# Antibody Fv variants against a CPXCG motif protein

The target was the CPXCG motif-containing cysteine-rich protein from Arcobacteraceae.

Target sequence: MEELNLTCPYCRQAITILLDTGVFGYTEIVDDCEVCCRPIEVSYNVEDGIVTTFNYNLIEGNEF

Starting Fv, numbered sequentially along each chain: VH: QVQLVQSGAEVKKPGASVKVSCKAFGYTFTDTFNHWVRQAPGQGLEWVGEINPENGNTNYAQKFQGRVTMTRDTSISTAYMELSRLRSDDTAVYYCARDTIVSPAPDIWGQGTMVTVSS VL: DIQMTQSPSSVSASVGDRVTIACRASESVYNALNWYQQRPGKAPQLLIYAANNLESGVPSRFSGSGSGTDFTLTINSLQPEDFATYYCQQELTVPETFGGGTKLEIK

The two are predicted to dock like this:
């Protein structure tokens, strides 16, 4: 597991998402922001236990 | 047209405050994040902070914490940045820019506001 | 805060040249890296987001590569309008820090 520290795309608070680095290749997960509870779809690529890319998509659109 | 239009140039003395406005056109102001970035003459870009227009929440660079206040008026789709206790090294062009959840990088920038701080 | 270091600080090149500009982060930003072009007297314009994605309307001669700490912006056939200063920016975490810029001068 790798800890990804980022700014939440919804609420812009500092959060941590855990990435499974025991897999190989492209992975998608859904993780709720620990502050605003909105779901973040995270996609990432793992090569040799190293996260090489990171992107996110927002399952809930603009709820503003 | 999607655009950001900023208030005009300001000349201030050290110790004063300045408030720069940034009015949004052509998109839903509250669906985006507003960033403020400054550029001293002949220098690079420096992130000042951001505001979420929907709820007014802000993040500031540590360097400006305690001197900068970012606000908005959603009824006129306008963001504001106020910088207090000005000093000569605050002389810069101040840009506002929008950032969207769908496009997570600042894609639309205002024309910039020159703030000059001199004795 | 994540520090962004650009190199070179300036480069001179001729129309048609291939130019590369480097950006290094003080810690991994994964692919959360943007590139901007700033023409003299103008606001910055977004070129590349998420390390290698071309912004809509940006010419295909621009490309980005890299991940983690080391990133490159490439211009494959330099045009006269590409005379500008280029900045990288990380946006993994606030503050969203910029590199110091690279000034591209056309001979």
């Amino acid at each position: 597991m790798e800890e990804l520290n980022l700014t939440c795309p919804y609420c812009r608070q500092a959060i941590t998402i855990l990435l499974d680095t025991g897999v190989f290749g492209y992975t998608e997960i859904v993780d709720d922001c620990e502050v605003c509870c909105r779901p973040i779809e995270v996609s990432y690529n793992v090569e040799d236990g190293i996260v090489t890319t990171f992107n996110y998509n927002l399952i809930e659109g603009n709820e503003f | 047209q999607v655009q950001l239009v900023q208030s005009g140039a300001e000349v201030k003395k050290p110790g004063a405050s300045v408030k720069v406005s940034c009015k949004a056109f052509g998109y839903t102001f509250t669906d985006t994040f507003n960033h403020w970035v400054r550029q001293a003459p002949g220098q690079g870009l420096e992130w000042v902070g951001e505001i979420n227009p929907e709820n007014g929440n802000t993040n500031y660079a540590q360097k400006f914490q305690g001197r900068v206040t970012m606000t908005r008026d959603t009824s006129i789709s306008t963001a504001y940045m106020e910088l207090s206790r000005l000093r000569s090294d605050d002389t810069a062009v101040y840009y506002c820019a929008r950032d969207t959840i769908v496009s997570p990088a600042p894609d639309i920038w205002g024309q910039g506001t020159m703030v000059t701080v001199s004795s | 805060d994540i520090q962004m270091t650009q190199s070179p600080s300036s480069v001179s090149a001729s129309v048609g040249d291939r130019v590369t500009i480097a950006c290094r982060a003080s810690e991994s930003v994964y692919n959360a890296l943007n590139w901007y072009q700033q023409r003299p007297g103008k606001a910055p314009q977004l070129l590349i987001y998420a390390a290698n994605n071309l912004e809509s309307g940006v010419p295909s001669r621009f490309s980005g590569s890299g991940s983690g700490t080391d990133f490159t912006l490439t211009i494959n056939s330099l045009q006269p309008e590409d005379f500008a200063t280029y900045y990288c920016q990380q946006e993994l975490t606030v503050p969203e820090t910029f590199g110091g810029g690279t000034k591209l001068e056309i001979k």

All structures and binding outcomes described here were computed, and none was measured in an assay.

## H:Asn59→Asp

The mutation H:Asn59→Asp, in CDR-H2, was predicted to impair binding relative to the starting design (H: and L: mark the heavy and light chains; target residues have no prefix). The asparagine had hydrogen-bonded to the backbone of Arg12, whereas aspartate hardly reached that residue. An amide can donate a hydrogen bond and a carboxylate cannot, which probably explained the loss. The starting design remained the incumbent, the best so far.

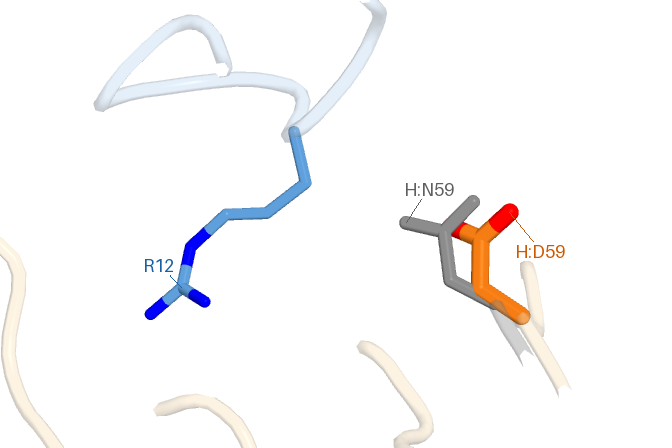
H:Asn59→Asp beside target Arg12, with the old side chain in gray, the new one in orange and the target in blue. Here and below, any dashes link polar atoms that lie close in one sampled model; a bond that most other predictions lack is treated as absent in the text.

## H:Glu50→Ala

With H:Glu50→Ala, also in CDR-H2, the modelled interaction got much weaker. Glutamate had lain against Arg12 and formed a salt bridge with it. The mutant could not be placed reliably on the target, so its contacts were uncertain, but alanine has neither the charge nor the reach to replace that pairing.

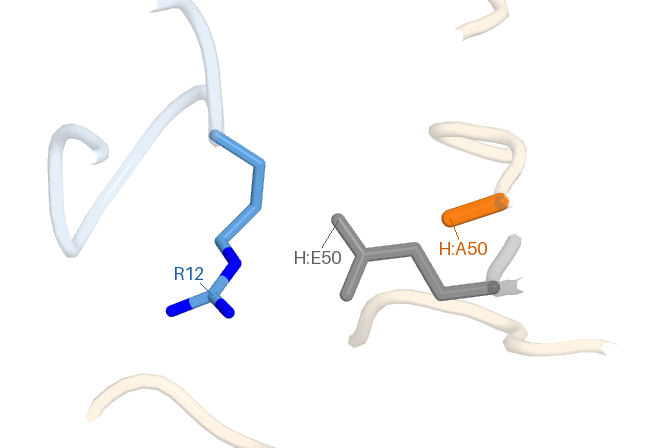
H:Glu50→Ala, shown with target Arg12.

## L:Val94→Leu

The CDR-L3 mutant L:Val94→Leu outperformed the incumbent in silico and replaced it. Valine had made a backbone hydrogen bond to Thr7; leucine rested against Thr7 instead. Elsewhere, framework residue L:Ser67 lost its hydrogen bond to the Thr52 backbone, and L:Thr93 lost contact with Leu6. Packing by the longer nonpolar side chain may have outweighed these losses.

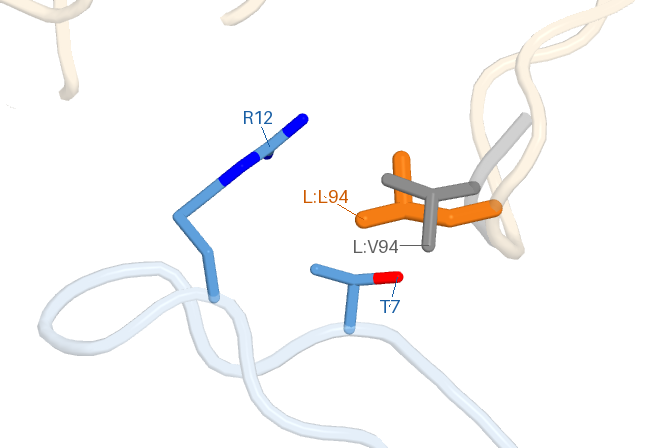
L:Val94→Leu near target Thr7 and Arg12.

## L:Asn31→Asp

Predicted binding was reduced by L:Asn31→Asp in CDR-L1. Asparagine had touched Thr53 and hydrogen-bonded to the Phe54 backbone, while aspartate leaned on Phe54 and bonded to Asn55. The L:Ser67 and L:94 hydrogen bonds returned, and L:Leu92 reached Leu4. These gains apparently did not make up for losing a donor suited to the backbone of the target strand.

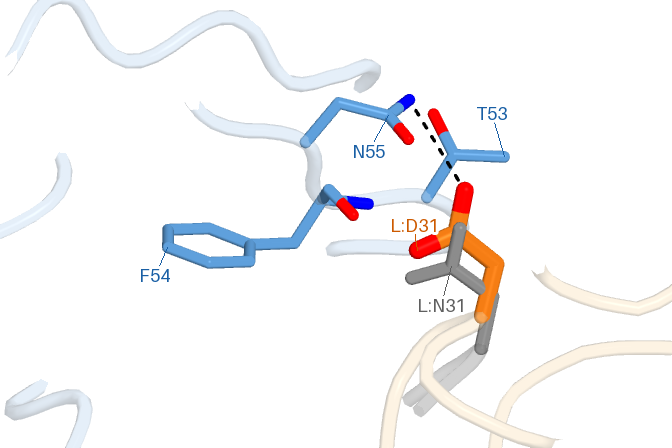
L:Asn31→Asp alongside target Thr53, Phe54 and Asn55.

## H:Ile101→Thr

In CDR-H3, H:Ile101→Thr was predicted to be damaging. Isoleucine had nestled against the loop residues Pro9 and Leu58, but threonine kept no lasting contact with the target. Although L:Leu94 gained a backbone hydrogen bond to Thr7, the smaller, more polar side chain seemed a poor match for this hydrophobic patch.

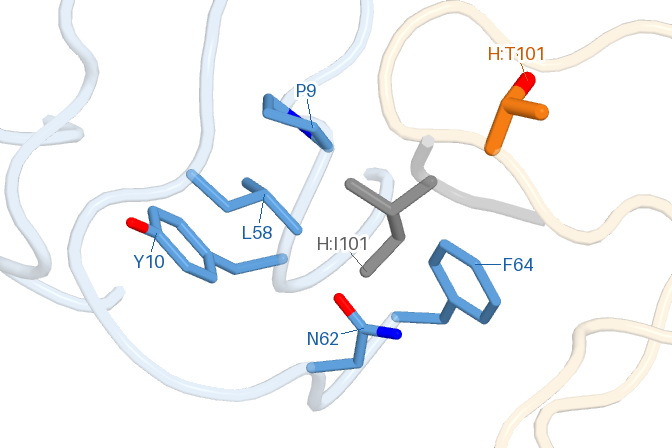
H:Ile101→Thr among target Pro9, Tyr10, Leu58, Asn62 and Phe64.

## L:Tyr30→Phe

The CDR-L1 mutant L:Tyr30→Phe underperformed in silico. Tyrosine had hydrogen-bonded to Glu2 while packing against Glu2, Leu4, Val51 and Phe54. Phenylalanine kept only Leu4 and Phe54. L:Asn31 also left Thr53 and L:Leu92 left Phe54, though the L:Leu94 backbone bonded to Thr7. The hydroxyl probably both engaged Glu2 and positioned the ring.

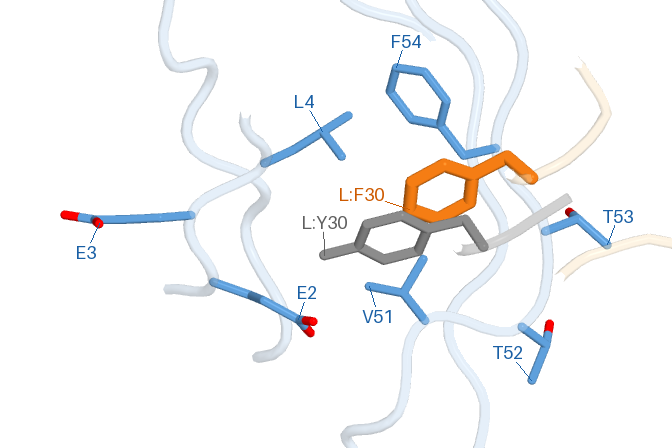
L:Tyr30→Phe with target residues including Glu2, Leu4, Val51 and Phe54.

## H:Asp31→Phe

The modelled interaction got weaker with H:Asp31→Phe in CDR-H1. Aspartate had only grazed Phe64, the target's last residue, and the new ring settled against it. However, H:Ile101 lost its packing with Leu58, L:Tyr30 with Glu2, and L:Asn31 with Thr53. A peripheral contact appeared to come at the expense of more useful ones.

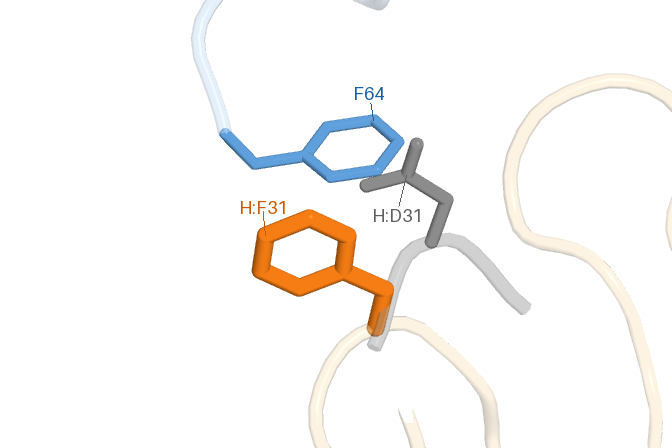
H:Asp31→Phe next to target Phe64.

## L:Tyr30→Leu

L:Tyr30→Leu was predicted to impair binding. Like phenylalanine, leucine preserved the contacts with Leu4 and Phe54 but gave up Glu2 and Val51. Again L:Leu92 parted from Phe54, and L:Leu94 gained its backbone bond to Thr7. Hydrophobic character alone seemed to supply only part of what tyrosine offered.

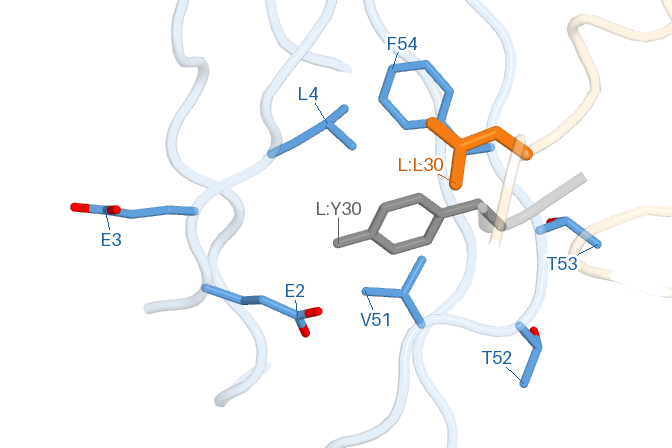
L:Tyr30→Leu facing target Glu2, Leu4, Val51 and Phe54.

## H:Asn59→Asp in the L:Leu94 background

Made in the incumbent carrying L:Leu94, H:Asn59→Asp again reduced predicted binding. The hydrogen bond to the Arg12 backbone gave way to a marginal contact, as before. The same result in a different background supported the inference that this position needed a donor.

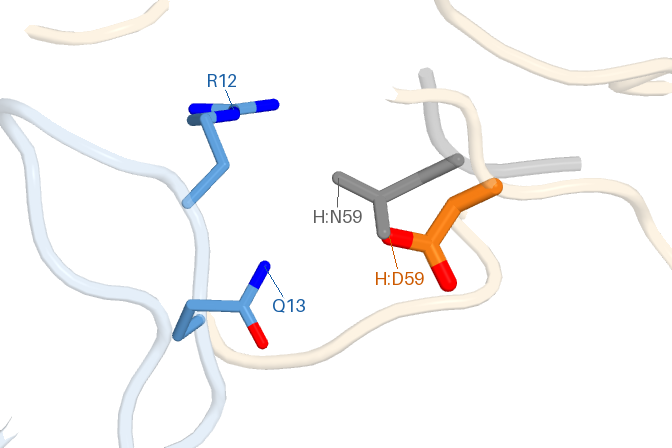
H:Asn59→Asp beside target Arg12 and Gln13.

## H:Asp99→Gln

H:Asp99→Gln, in CDR-H3, was predicted to improve binding and joined L:Leu94 in the incumbent. Neither side chain did more than brush Arg12. The contact changes lay elsewhere: L:Glu91 formed a salt bridge with Arg12, and L:Tyr30 stopped packing against Glu2 while keeping its hydrogen bond. Removing a negative charge from a crowded acidic site may have let the remaining carboxylates arrange better around the arginine.

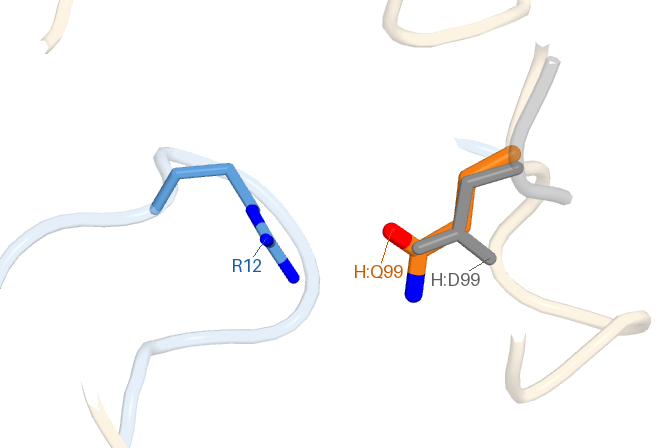
H:Asp99→Gln, shown with target Arg12.

## L:Tyr30→Phe in the H:Gln99 background

Against the new incumbent, L:Tyr30→Phe was predicted to be severely damaging. Tyrosine had bonded to Glu2 and contacted Leu4, Val51, Thr52 and Phe54; phenylalanine retained just Leu4 and Phe54. L:Leu92 lost Phe54 as well, while L:Leu94 gained the backbone bond to Thr7. Since the side chains differ only by a hydroxyl, that group again appeared important.

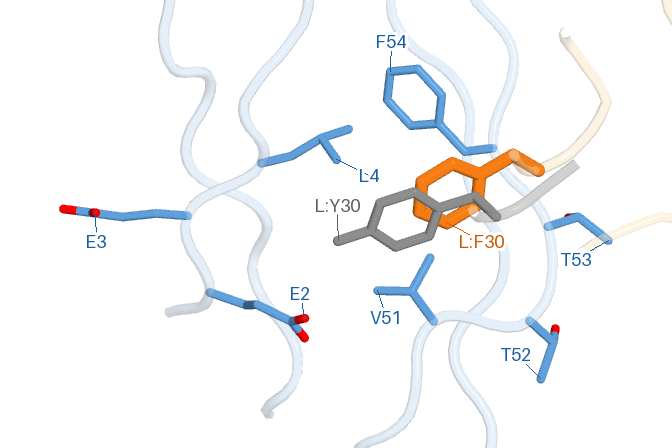
L:Tyr30→Phe near target Glu2, Leu4, Val51, Thr52 and Phe54.

## H:Glu54→Lys

Predicted binding was greatly reduced by the CDR-H2 charge reversal H:Glu54→Lys. Both residues made only glancing contact with Phe64, so the local contacts did not explain the result. H:Val102 gained contact with Asn62, but L:Asn31 lost Thr53, L:Leu92 lost Phe54 and L:Leu94 lost Thr7, suggesting a shifted pose that loosened the light chain's fit.

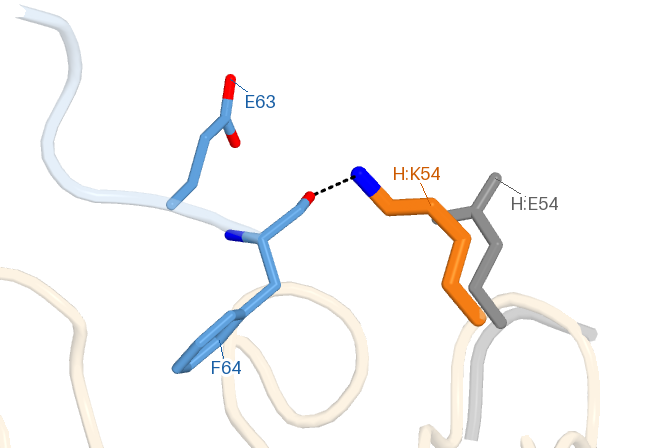
H:Glu54→Lys near target Glu63 and Phe64, with the old binder laid onto the new pose.

## L:Leu92→His

The CDR-L3 mutant L:Leu92→His underperformed by a wide margin in silico. Leucine had packed against Leu6 and Phe54, with its backbone hydrogen-bonded to Thr7. Histidine kept Leu6 and the backbone-to-backbone bond, touched Leu4 and bonded to the Asn5 backbone, but lost Phe54 and the other bonding to Thr7. L:Tyr30 also lost its bond to Glu2, and L:Asn31 its contact with Thr53. A polar ring probably fitted this nonpolar surface badly and disturbed neighbouring CDR-L1.

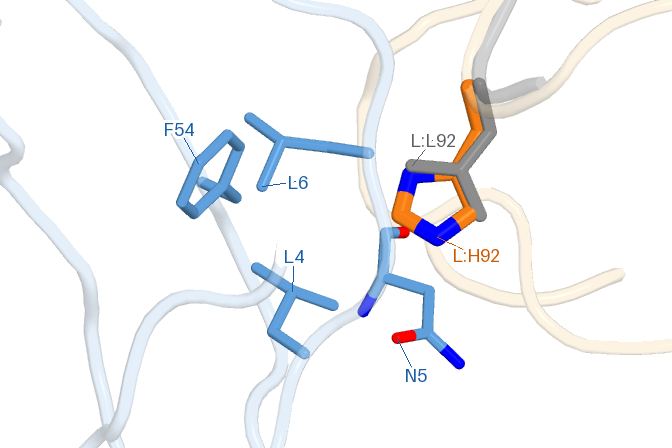
L:Leu92→His among target Leu4, Asn5, Leu6 and Phe54.

## H:Ile101→Phe

With H:Ile101→Phe, the modelled interaction became far weaker. In this incumbent, isoleucine lay against Tyr10 and Leu58; phenylalanine met Pro9 and Phe64 instead. H:Asp31 also picked up Phe64, and L:Asn31 lost Thr53. The rigid ring may have been too bulky for the space that isoleucine occupied.

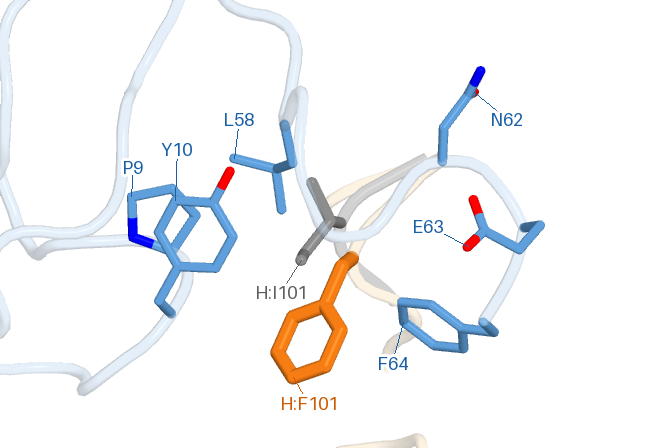
H:Ile101→Phe with target residues including Pro9, Tyr10, Leu58 and Phe64.

## H:Ile101→Tyr

H:Ile101→Tyr was predicted to impair binding, though less than phenylalanine had. Tyrosine likewise exchanged Tyr10 for Pro9, but it kept Leu58, which may have limited the damage. Together with the threonine mutant, these results suggested a preference for a medium-sized aliphatic side chain.

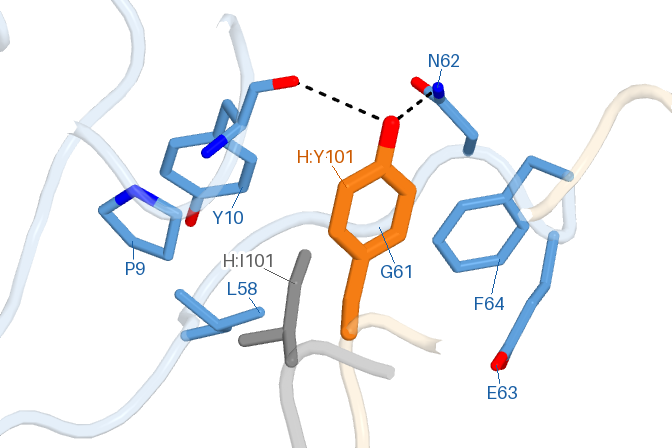
H:Ile101→Tyr near target Pro9, Tyr10, Leu58 and Gly61 through Phe64.

## L:Glu96→Phe

L:Glu96→Phe, in CDR-L3, left predicted binding essentially unchanged and was not carried forward. Glutamate had formed a salt bridge with Arg12, which phenylalanine scarcely contacted. The L:Glu91 salt bridge, the H:Asn59 hydrogen bond and a backbone bond from L:Leu92 to Thr7 also disappeared. In possible compensation, H:Gln99 hydrogen-bonded to Arg12, L:Tyr30 packed against Glu2 and L:Thr93 met Leu6.

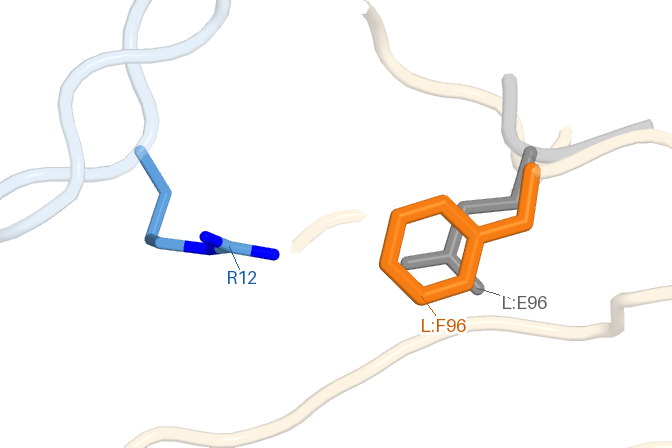
L:Glu96→Phe beside target Arg12.

## L:Tyr30→Met

Predicted binding was sharply reduced with L:Tyr30→Met. Flexible methionine preserved tyrosine's contacts with Leu4, Val51 and Phe54, but lost Thr52 and the hydrogen bond to Glu2. L:Glu91 lost its salt bridge, and L:Leu92 lost Phe54 and a backbone bond to Thr7. Keeping Val51 was thus insufficient, and the missing Glu2 bond was a likely weakness shared by every replacement here.

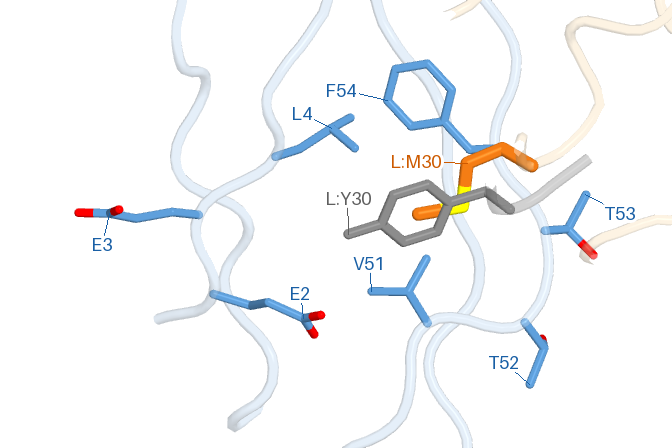
L:Tyr30→Met facing target Glu2, Leu4, Val51, Thr52 and Phe54.

## L:Ala32→Gln

In CDR-L1, L:Ala32→Gln was predicted to be advantageous and entered the incumbent. Alanine had made no persistent contact with the target. Glutamine lay against Phe54 and hydrogen-bonded to its backbone. The longer side chain probably bridged a gap, bringing an amide to an available backbone group on the strand.

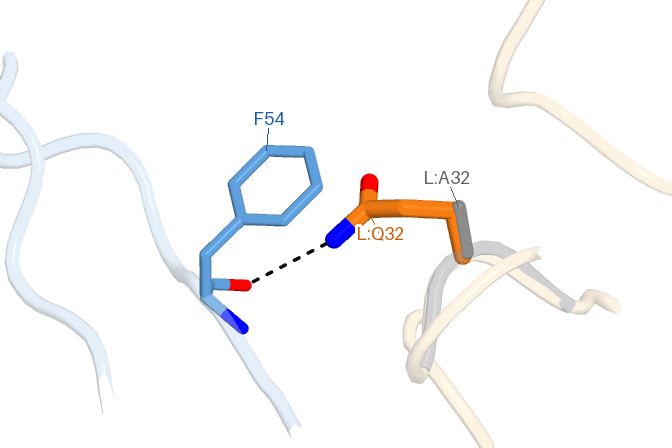
L:Ala32→Gln next to target Phe54.

## L:Val94→Leu + H:Asp99→Gln + L:Ala32→Gln

The best design overall combined L:Val94→Leu + H:Asp99→Gln + L:Ala32→Gln. It far outperformed the starting Fv in silico, and its interface was modelled with confidence.

Final sequence: VH: QVQLVQSGAEVKKPGASVKVSCKAFGYTFTDTFNHWVRQAPGQGLEWVGEINPENGNTNYAQKFQGRVTMTRDTSISTAYMELSRLRSDDTAVYYCARQTIVSPAPDIWGQGTMVTVSS VL: DIQMTQSPSSVSASVGDRVTIACRASESVYNQLNWYQQRPGKAPQLLIYAANNLESGVPSRFSGSGSGTDFTLTINSLQPEDFATYYCQQELTLPETFGGGTKLEIK

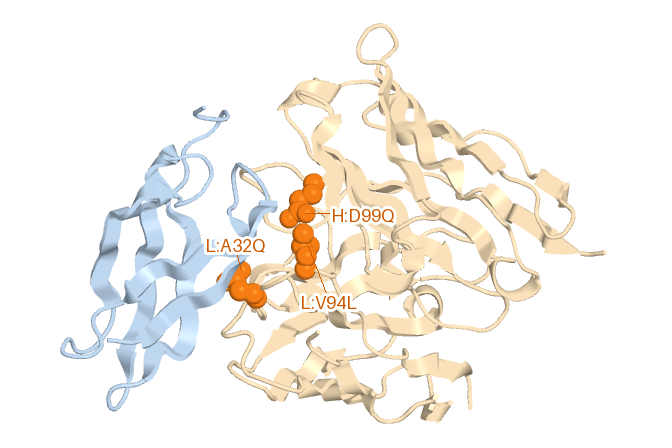
The whole final complex, with the target in pale blue, the binder in pale orange and the side chains that differ from the start as orange spheres.

## What the predictions favored

Along the target's strands, the predictions favored nonpolar packing combined with well-placed hydrogen bonds. L:Tyr30 supplied a ring for Leu4, Val51 and Phe54 and a hydroxyl for Glu2. The neutral amides L:Asn31 and L:Gln32 suited the Phe54 backbone. L:Leu92 covered Leu6 and Phe54 while its backbone paired with Thr7, and L:Leu94 added packing against that threonine.

Around Arg12, the preferred arrangement had acidic H:Glu50, a hydrogen-bond donor in H:Asn59 and neutral H:Gln99. H:Phe33 lay against the arginine, and L:Glu91 and L:Glu96 added salt bridges, although replacing L:Glu96 with phenylalanine was predicted to be tolerated. Near Tyr10 and Leu58, aliphatic H:Ile101 was favored over both threonine and aromatic rings.

The models argued against replacing L:Tyr30, truncating H:Glu50, turning L:Asn31 or H:Asn59 into aspartate, putting histidine in place of L:Leu92, reversing the charge of H:Glu54, or replacing H:Asp31 with phenylalanine. Several of those mutants gained a contact yet lost predicted binding, so each new contact had to be weighed against what changed across the rest of the interface.